Single substitutions in a nanobody against a Lactobacillus DUF4097 protein

The target was a DUF4097 family beta strand repeat-containing protein from Lactobacillus, possibly just one domain of it. The modelled binding site ran across several strands and their adjoining loops, and it mixed aromatic side chains with polar and charged ones.

Target sequence: ENKGGRYRISKDNVIAIYLPAKELQKIDMHLEDGDVDFYGNIQAKNIALSAEDGNITIDSLYAKNKAKIDSEDGDIEVDKLFTTNGAKITSEDGDIKVKQSNAHGYYLSSDDGDVTFKGTDHDNDDDGGSYTKNISSSNVLFAHSDDGDVTVN

Starting nanobody (VHH) sequence: QVQLVESGGGLVQPGGSLRLSCAASGISSNLYDTGWYRQAPGKQRELVARSILGILTKYADSVKGRFTISRDNDKSTVYLQMNSLKPEDTAVYYCNIIRPIEDTSGRYTSWGQGTQVTVSS

Residues were numbered sequentially along each chain, not by an antibody scheme. All structures and outcomes were computed, so statements about binding describe the quality of a predicted interface and were never checked by experiment.

In the starting model, the nanobody's CDR2 laid Ile52, Leu53, Ile55 and Leu56 over a patch formed by target Tyr107, Ile135, Phe142 and His144. Binder Arg50 and Lys58 made salt bridges to target Asp111 and Asp146, respectively. CDR1 contributed Leu31 and Asp33, while CDR3 ran along the target from Ser130 to Asn134. Each mutant carried one substitution and was compared with the baseline, meaning the best design up to that point.

1. Pro100→Leu replaced a CDR3 proline that rested against target Thr132. Predicted binding was far weaker, and the starting design remained the baseline. The mutant could not be placed on the target with confidence, so there were no new contacts to interpret. Proline restricts the backbone, and leucine may have removed that restraint without offering a useful interaction in return.

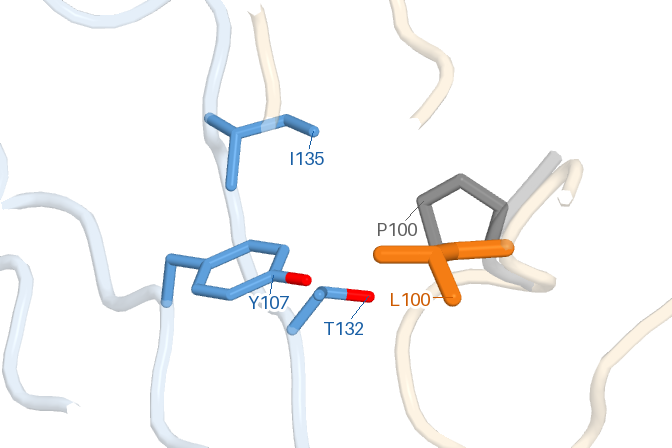
Pro100→Leu, with the old side chain in gray, the new one in orange, and target Tyr107, Thr132 and Ile135 in blue. Here and below, any dashes link polar atoms that lie close in one sampled model; the discussion ignores those that don't recur across predictions.

2. Thr104→Ser took a methyl group off a CDR3 residue that only grazed target Ser130, Tyr131 and Thr132. This mutant came out ahead in the prediction and became the baseline. Ser104 formed a backbone-to-backbone hydrogen bond with target Thr132, and binder Pro100 gained contact with target Tyr107. Since the new bond involved only main-chain atoms, the smaller, unbranched side chain probably helped by letting the loop settle against the target strand.

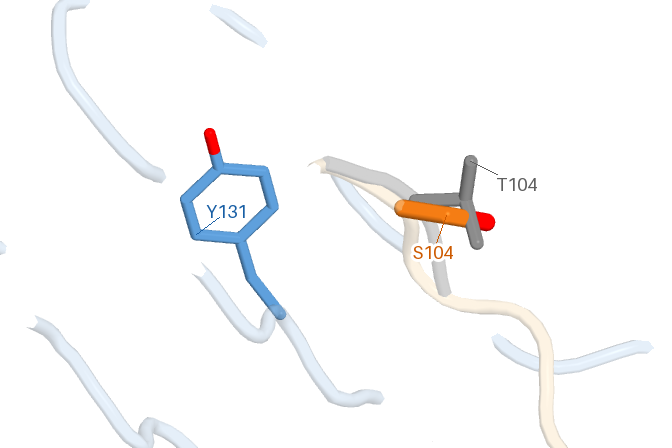
Thr104→Ser beside target Tyr131.

3. Asp103→Gly removed the side chain of a CDR3 residue that hydrogen-bonded to target Tyr131 and paired its backbone with that of target Thr132. Predicted affinity was about the same, and the substitution was not kept. Glycine lost the Tyr131 bond but preserved the backbone pairing, which suggested that the main chain mattered more here than the carboxylate.

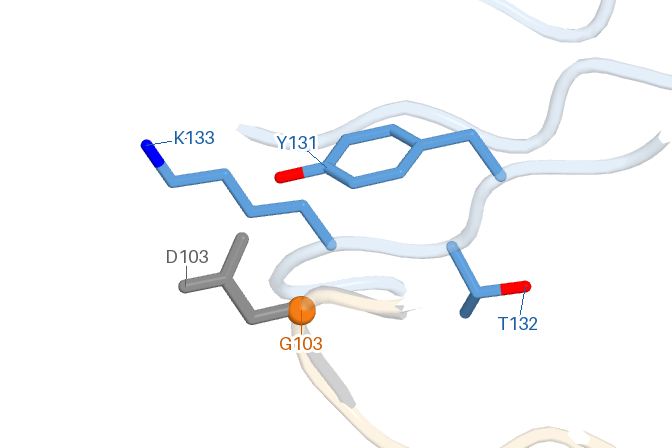
Asp103→Gly with target Tyr131, Thr132 and Lys133.

4. Glu102→Gln neutralized a CDR3 residue that lay against target Lys133 and hydrogen-bonded to the backbone of target Asn134. The mutant scored below the baseline. Gln102 kept the Asn134 bond but lost the Lys133 contact, and binder Asp103 lost its bond to target Tyr131. New hydrogen bonds from binder Ser105 to target His122 and Ser130, and from binder Arg107 to target Tyr107, did not make up the difference. A negative charge next to the lysine was probably worth more.

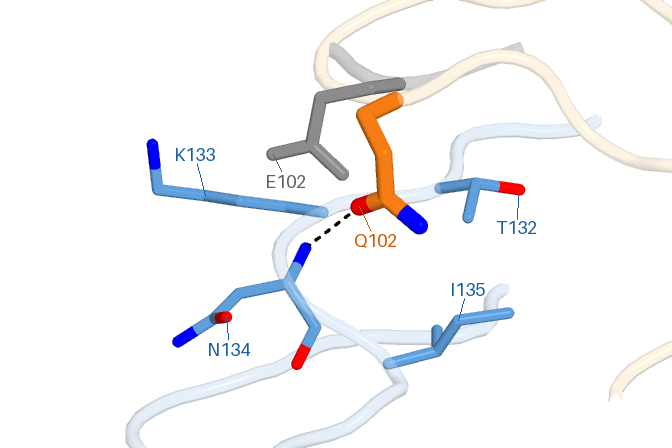
Glu102→Gln alongside target Thr132, Lys133, Asn134 and Ile135.

5. Ser105→Thr added a methyl group in CDR3, where the serine touched target His122 and made a backbone hydrogen bond to target Ser130. The substitution was predicted to impair binding and was dropped. Threonine kept that bond and added another to the Ser130 backbone, but it leaned on target Asn124 instead of His122. The branched side chain may have fitted poorly beside the histidine, at a cost the extra bond could not cover.

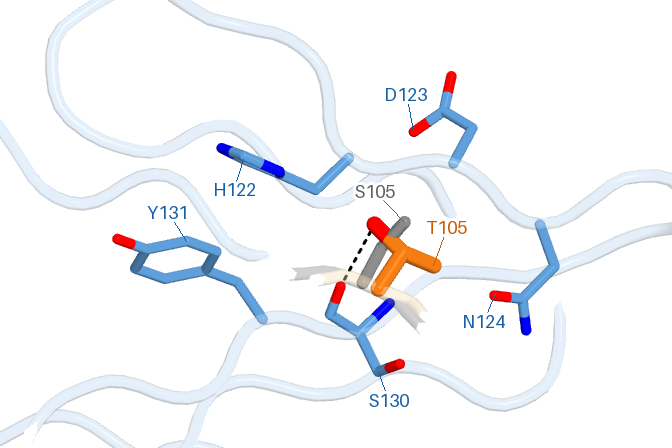
Ser105→Thr among target His122, Asp123, Asn124, Ser130 and Tyr131.

6. Pro100→His put a polar aromatic ring in CDR3, where proline now contacted target Tyr107 and Thr132. The prediction was roughly a tie, so proline stayed. Histidine kept both contacts and hydrogen-bonded to Tyr107. Binder Asp33 also gained packing against that tyrosine, and the backbone of binder Ile101 bonded to Thr132. However, binder Ile52 lost touch with target His144, and binder Ser105 lost its bond to target Ser130. The gains and losses apparently cancelled.

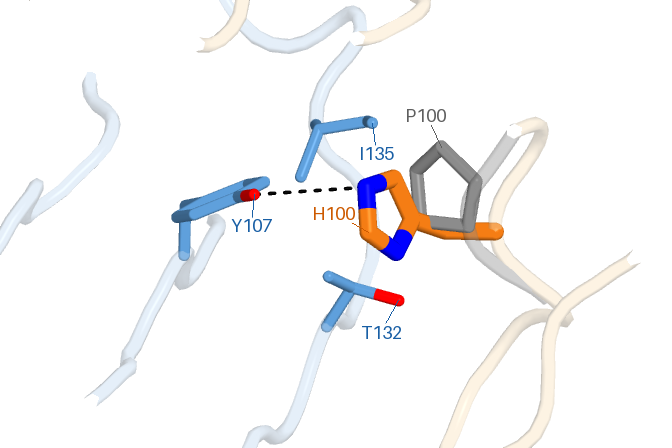
Pro100→His with target Tyr107, Thr132 and Ile135.

7. Arg107→Ala shortened a binder CDR3 residue that, in this baseline, only brushed target Asn124. Predicted affinity was lower, and arginine was retained. Alanine made no consistent contact with the target. Losing so marginal a contact did not explain the result, although an effect on loop shape or longer-range electrostatics was possible.

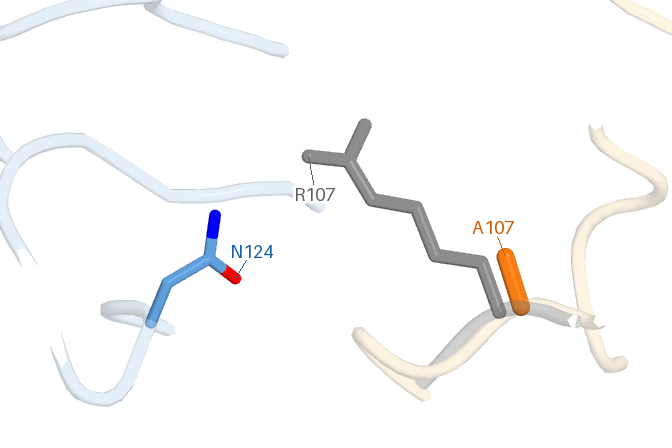
Binder Arg107→Ala near target Asn124.

8. Leu56→Met changed a CDR2 side chain that sat against target Phe142 and His144. The mutant came out behind in the prediction and was set aside. Methionine touched the same two rings, so the contacts alone gave no reason. Its more flexible chain may have cost more to hold in place, or matched the surface less closely than branched leucine.

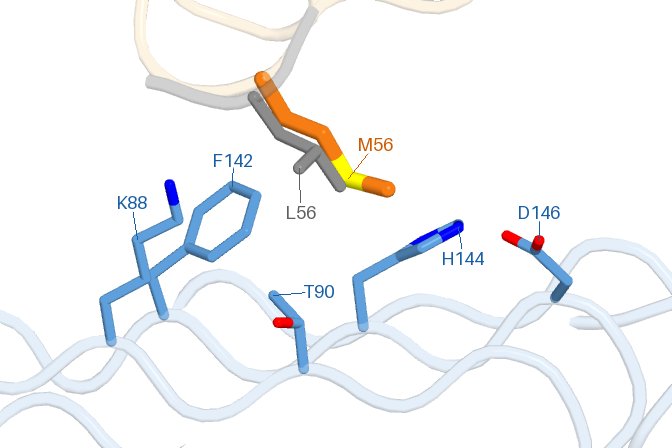
Leu56→Met with target Lys88, Thr90, Phe142, His144 and Asp146.

9. Asp103→Thr returned to the CDR3 aspartate that bonded to target Tyr131 and to the backbone of target Thr132. It scored far below the baseline and was discarded. No reliable bound arrangement emerged. Because glycine had been tolerated, loss of charge was an unlikely cause. More plausibly, threonine's branch at the beta carbon, right next to the main chain, interfered with the loop shape needed for backbone pairing.

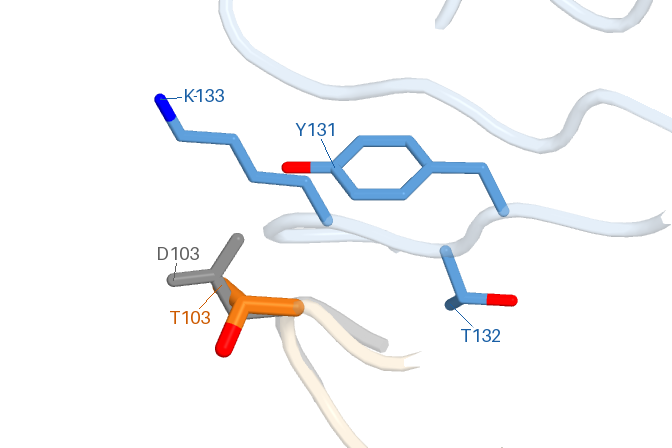
Asp103→Thr next to target Tyr131, Thr132 and Lys133.

10. Asp103→Glu lengthened the same residue, the partner of target Tyr131 and Thr132, by one methylene. Predicted binding was essentially unchanged, and aspartate stayed. Glutamate gave up the Tyr131 bond, reached target Lys133 and maintained the backbone bond to Thr132. Both tolerated replacements thus lacked a beta branch and kept the main-chain pairing, which supported a mainly geometric requirement.

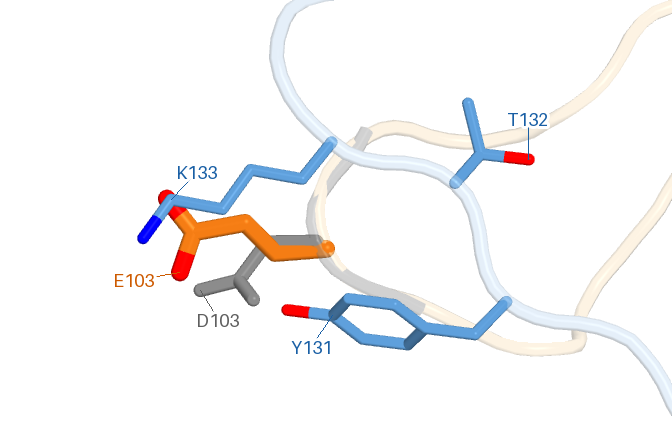
Asp103→Glu shown with target Tyr131, Thr132 and Lys133.

11. Arg107→His exchanged the binder's long, charged CDR3 side chain, in glancing contact with target Asn124, for a shorter and mostly neutral ring. Predicted binding was weaker, so the baseline held. Histidine found no stable partner on the target. Binder Pro100 also lost contact with target Tyr107, as did binder Ser105 with target His122. Together with the alanine result, this hinted that arginine supported the interface indirectly.

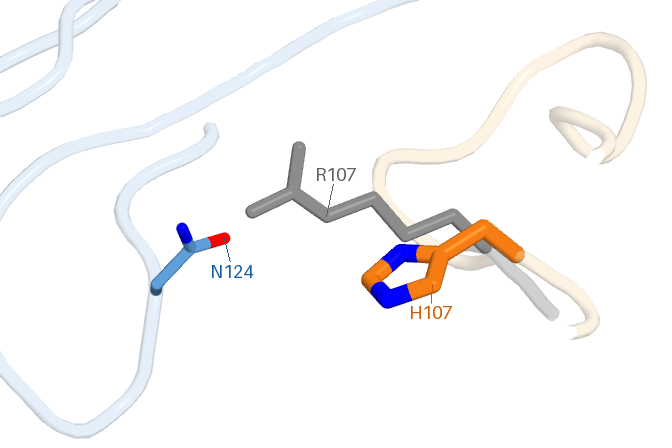
Binder Arg107→His with target Asn124.

12. Pro100→Val placed a branched aliphatic residue at the CDR3 position touching target Tyr107 and Thr132. The mutant came out far behind in the prediction and was not carried forward. Valine retained only the Thr132 contact. Further along the loop, binder Glu102 left target Lys133 and binder Ser105 lost its bond to target Ser130. Proline probably organized CDR3, and neither valine nor leucine could compensate with a side-chain hydrogen bond as histidine had.

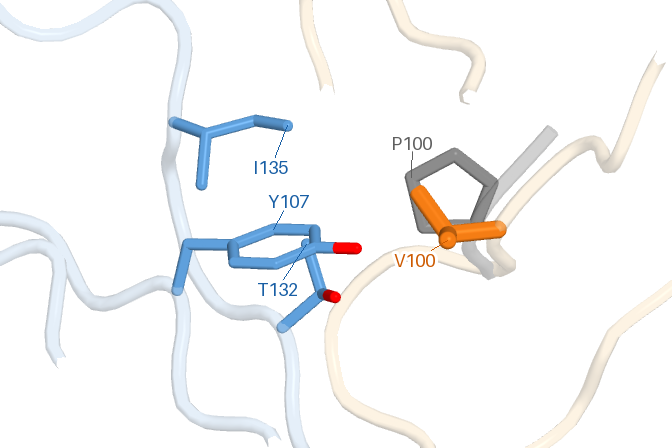
Pro100→Val beside target Tyr107, Thr132 and Ile135.

13. Ile52→Leu moved the branch point of a CDR2 side chain nestled against target Tyr107, Phe142 and His144. Predicted affinity was much higher, and this mutant, which also carried Ser104, became the baseline. Leucine contacted the same three residues, while target Tyr107 gained packing from binder Asp33 and lost it from binder Pro100. Those shifts hardly accounted for so large a gain. The two side chains are isomers, so a better shape match to the aromatic patch was the likeliest explanation.

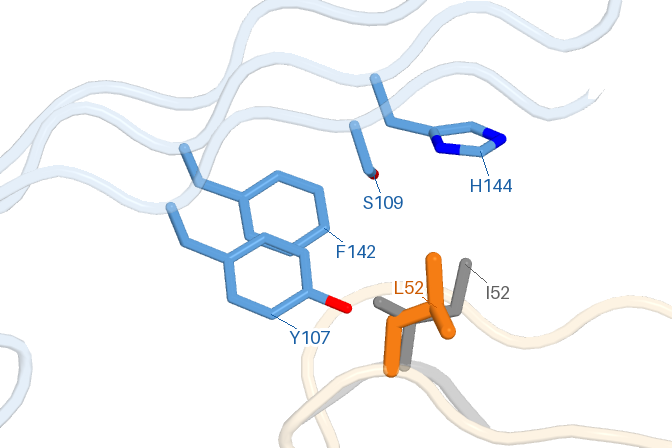
Ile52→Leu among target Tyr107, Ser109, Phe142 and His144.

14. Ser104→Arg introduced a long, positive side chain at a CDR3 position whose backbone paired with target Thr132. It was predicted to impair binding severely, and serine was kept. Arginine only skimmed target His122, Ser130, Tyr131 and Thr132. The pairing was gone, as was the bond from binder Ser105 to target Ser130. Its bulk may have held the loop away from the strand, in line with the earlier preference for serine over threonine.

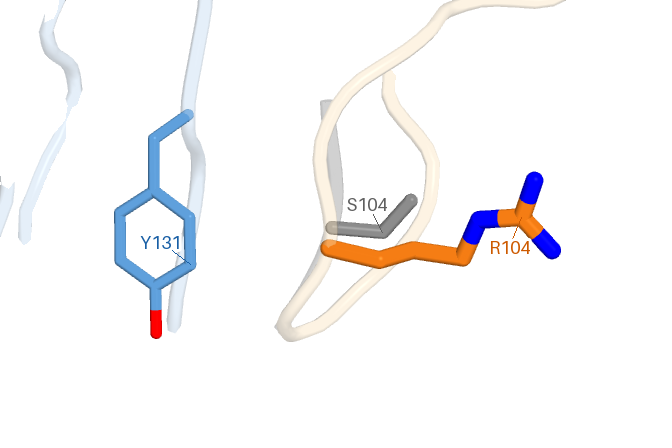
Ser104→Arg near target Tyr131.

15. Glu102→Gln was repeated on the Leu52 baseline, where the CDR3 glutamate still contacted target Lys133 and the backbone of target Asn134. Predicted affinity was again lower, and glutamate remained. Glutamine hydrogen-bonded to the backbones of target Asn134 and Ile135 but no longer lay against Lys133, which formed a salt bridge with binder Asp103. The same result on two backgrounds strengthened the inference that position 102 itself benefited from a negative charge.

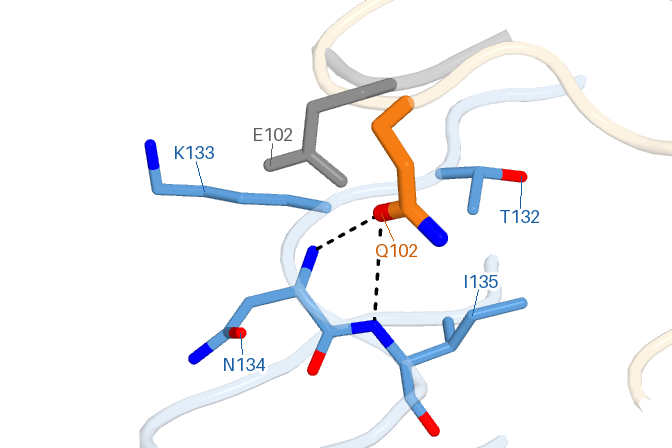
Glu102→Gln with target Thr132, Lys133, Asn134 and Ile135.

16. Ser104→Gly removed the side chain from the CDR3 serine that shared a main-chain hydrogen bond with target Thr132. The mutant scored far below the baseline and was rejected. Glycine made only faint contact with target Tyr131 and Thr132. Binder Asp103 lost its bonds to both, and binder Glu102 came away from target Lys133. Small size alone was therefore not enough, probably because glycine left this part of the loop too flexible.

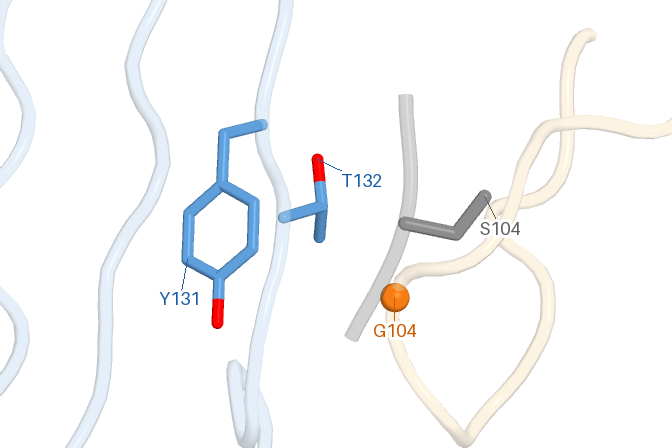
Ser104→Gly beside target Tyr131 and Thr132.

The best design combined Thr104→Ser with Ile52→Leu. Its predicted binding was far stronger than that of the starting nanobody, and its interface was modelled with confidence.

Final nanobody sequence: QVQLVESGGGLVQPGGSLRLSCAASGISSNLYDTGWYRQAPGKQRELVARSLLGILTKYADSVKGRFTISRDNDKSTVYLQMNSLKPEDTAVYYCNIIRPIEDSSGRYTSWGQGTQVTVSS

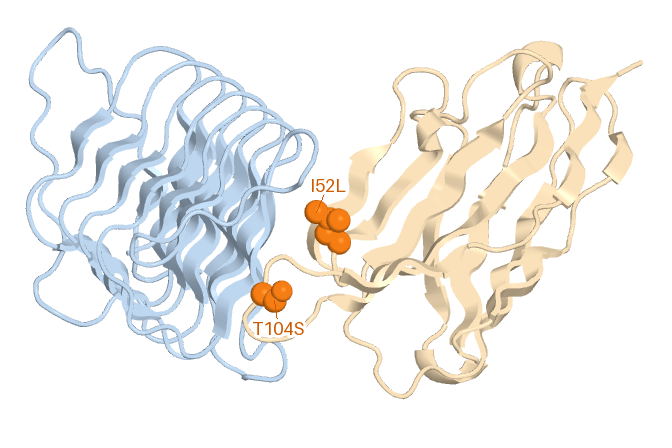
The whole final complex, with the target in pale blue, the nanobody in pale orange, and the substituted side chains Leu52 and Ser104 as orange spheres.

On the target's aromatic patch of Tyr107, Phe142 and His144, the predictions favored aliphatic CDR2 side chains of a particular shape: leucine over isoleucine at binder position 52, and leucine over methionine at 56. Binder Leu31, Leu53 and Ile55 extended the packing, Asp33 hydrogen-bonded to the target tyrosine, and Arg50 and Lys58 paired with target aspartates. None of those six was varied, so their roles rested on the modelled contacts alone.

Along target Ser130 to Asn134, the predictions favored a CDR3 able to pair its backbone with Thr132. In the binder, that meant proline at 100 (histidine did about as well), glutamate at 102, aspartate, glutamate or glycine at 103, and serine at both 104 and 105. Arginine was preferred at 107 despite little direct contact. The substitutions most worth avoiding were leucine or valine at 100, threonine at 103, and arginine or glycine at 104. Extra hydrogen bonds did not by themselves raise predicted affinity, and side-chain shape and loop geometry appeared to matter more.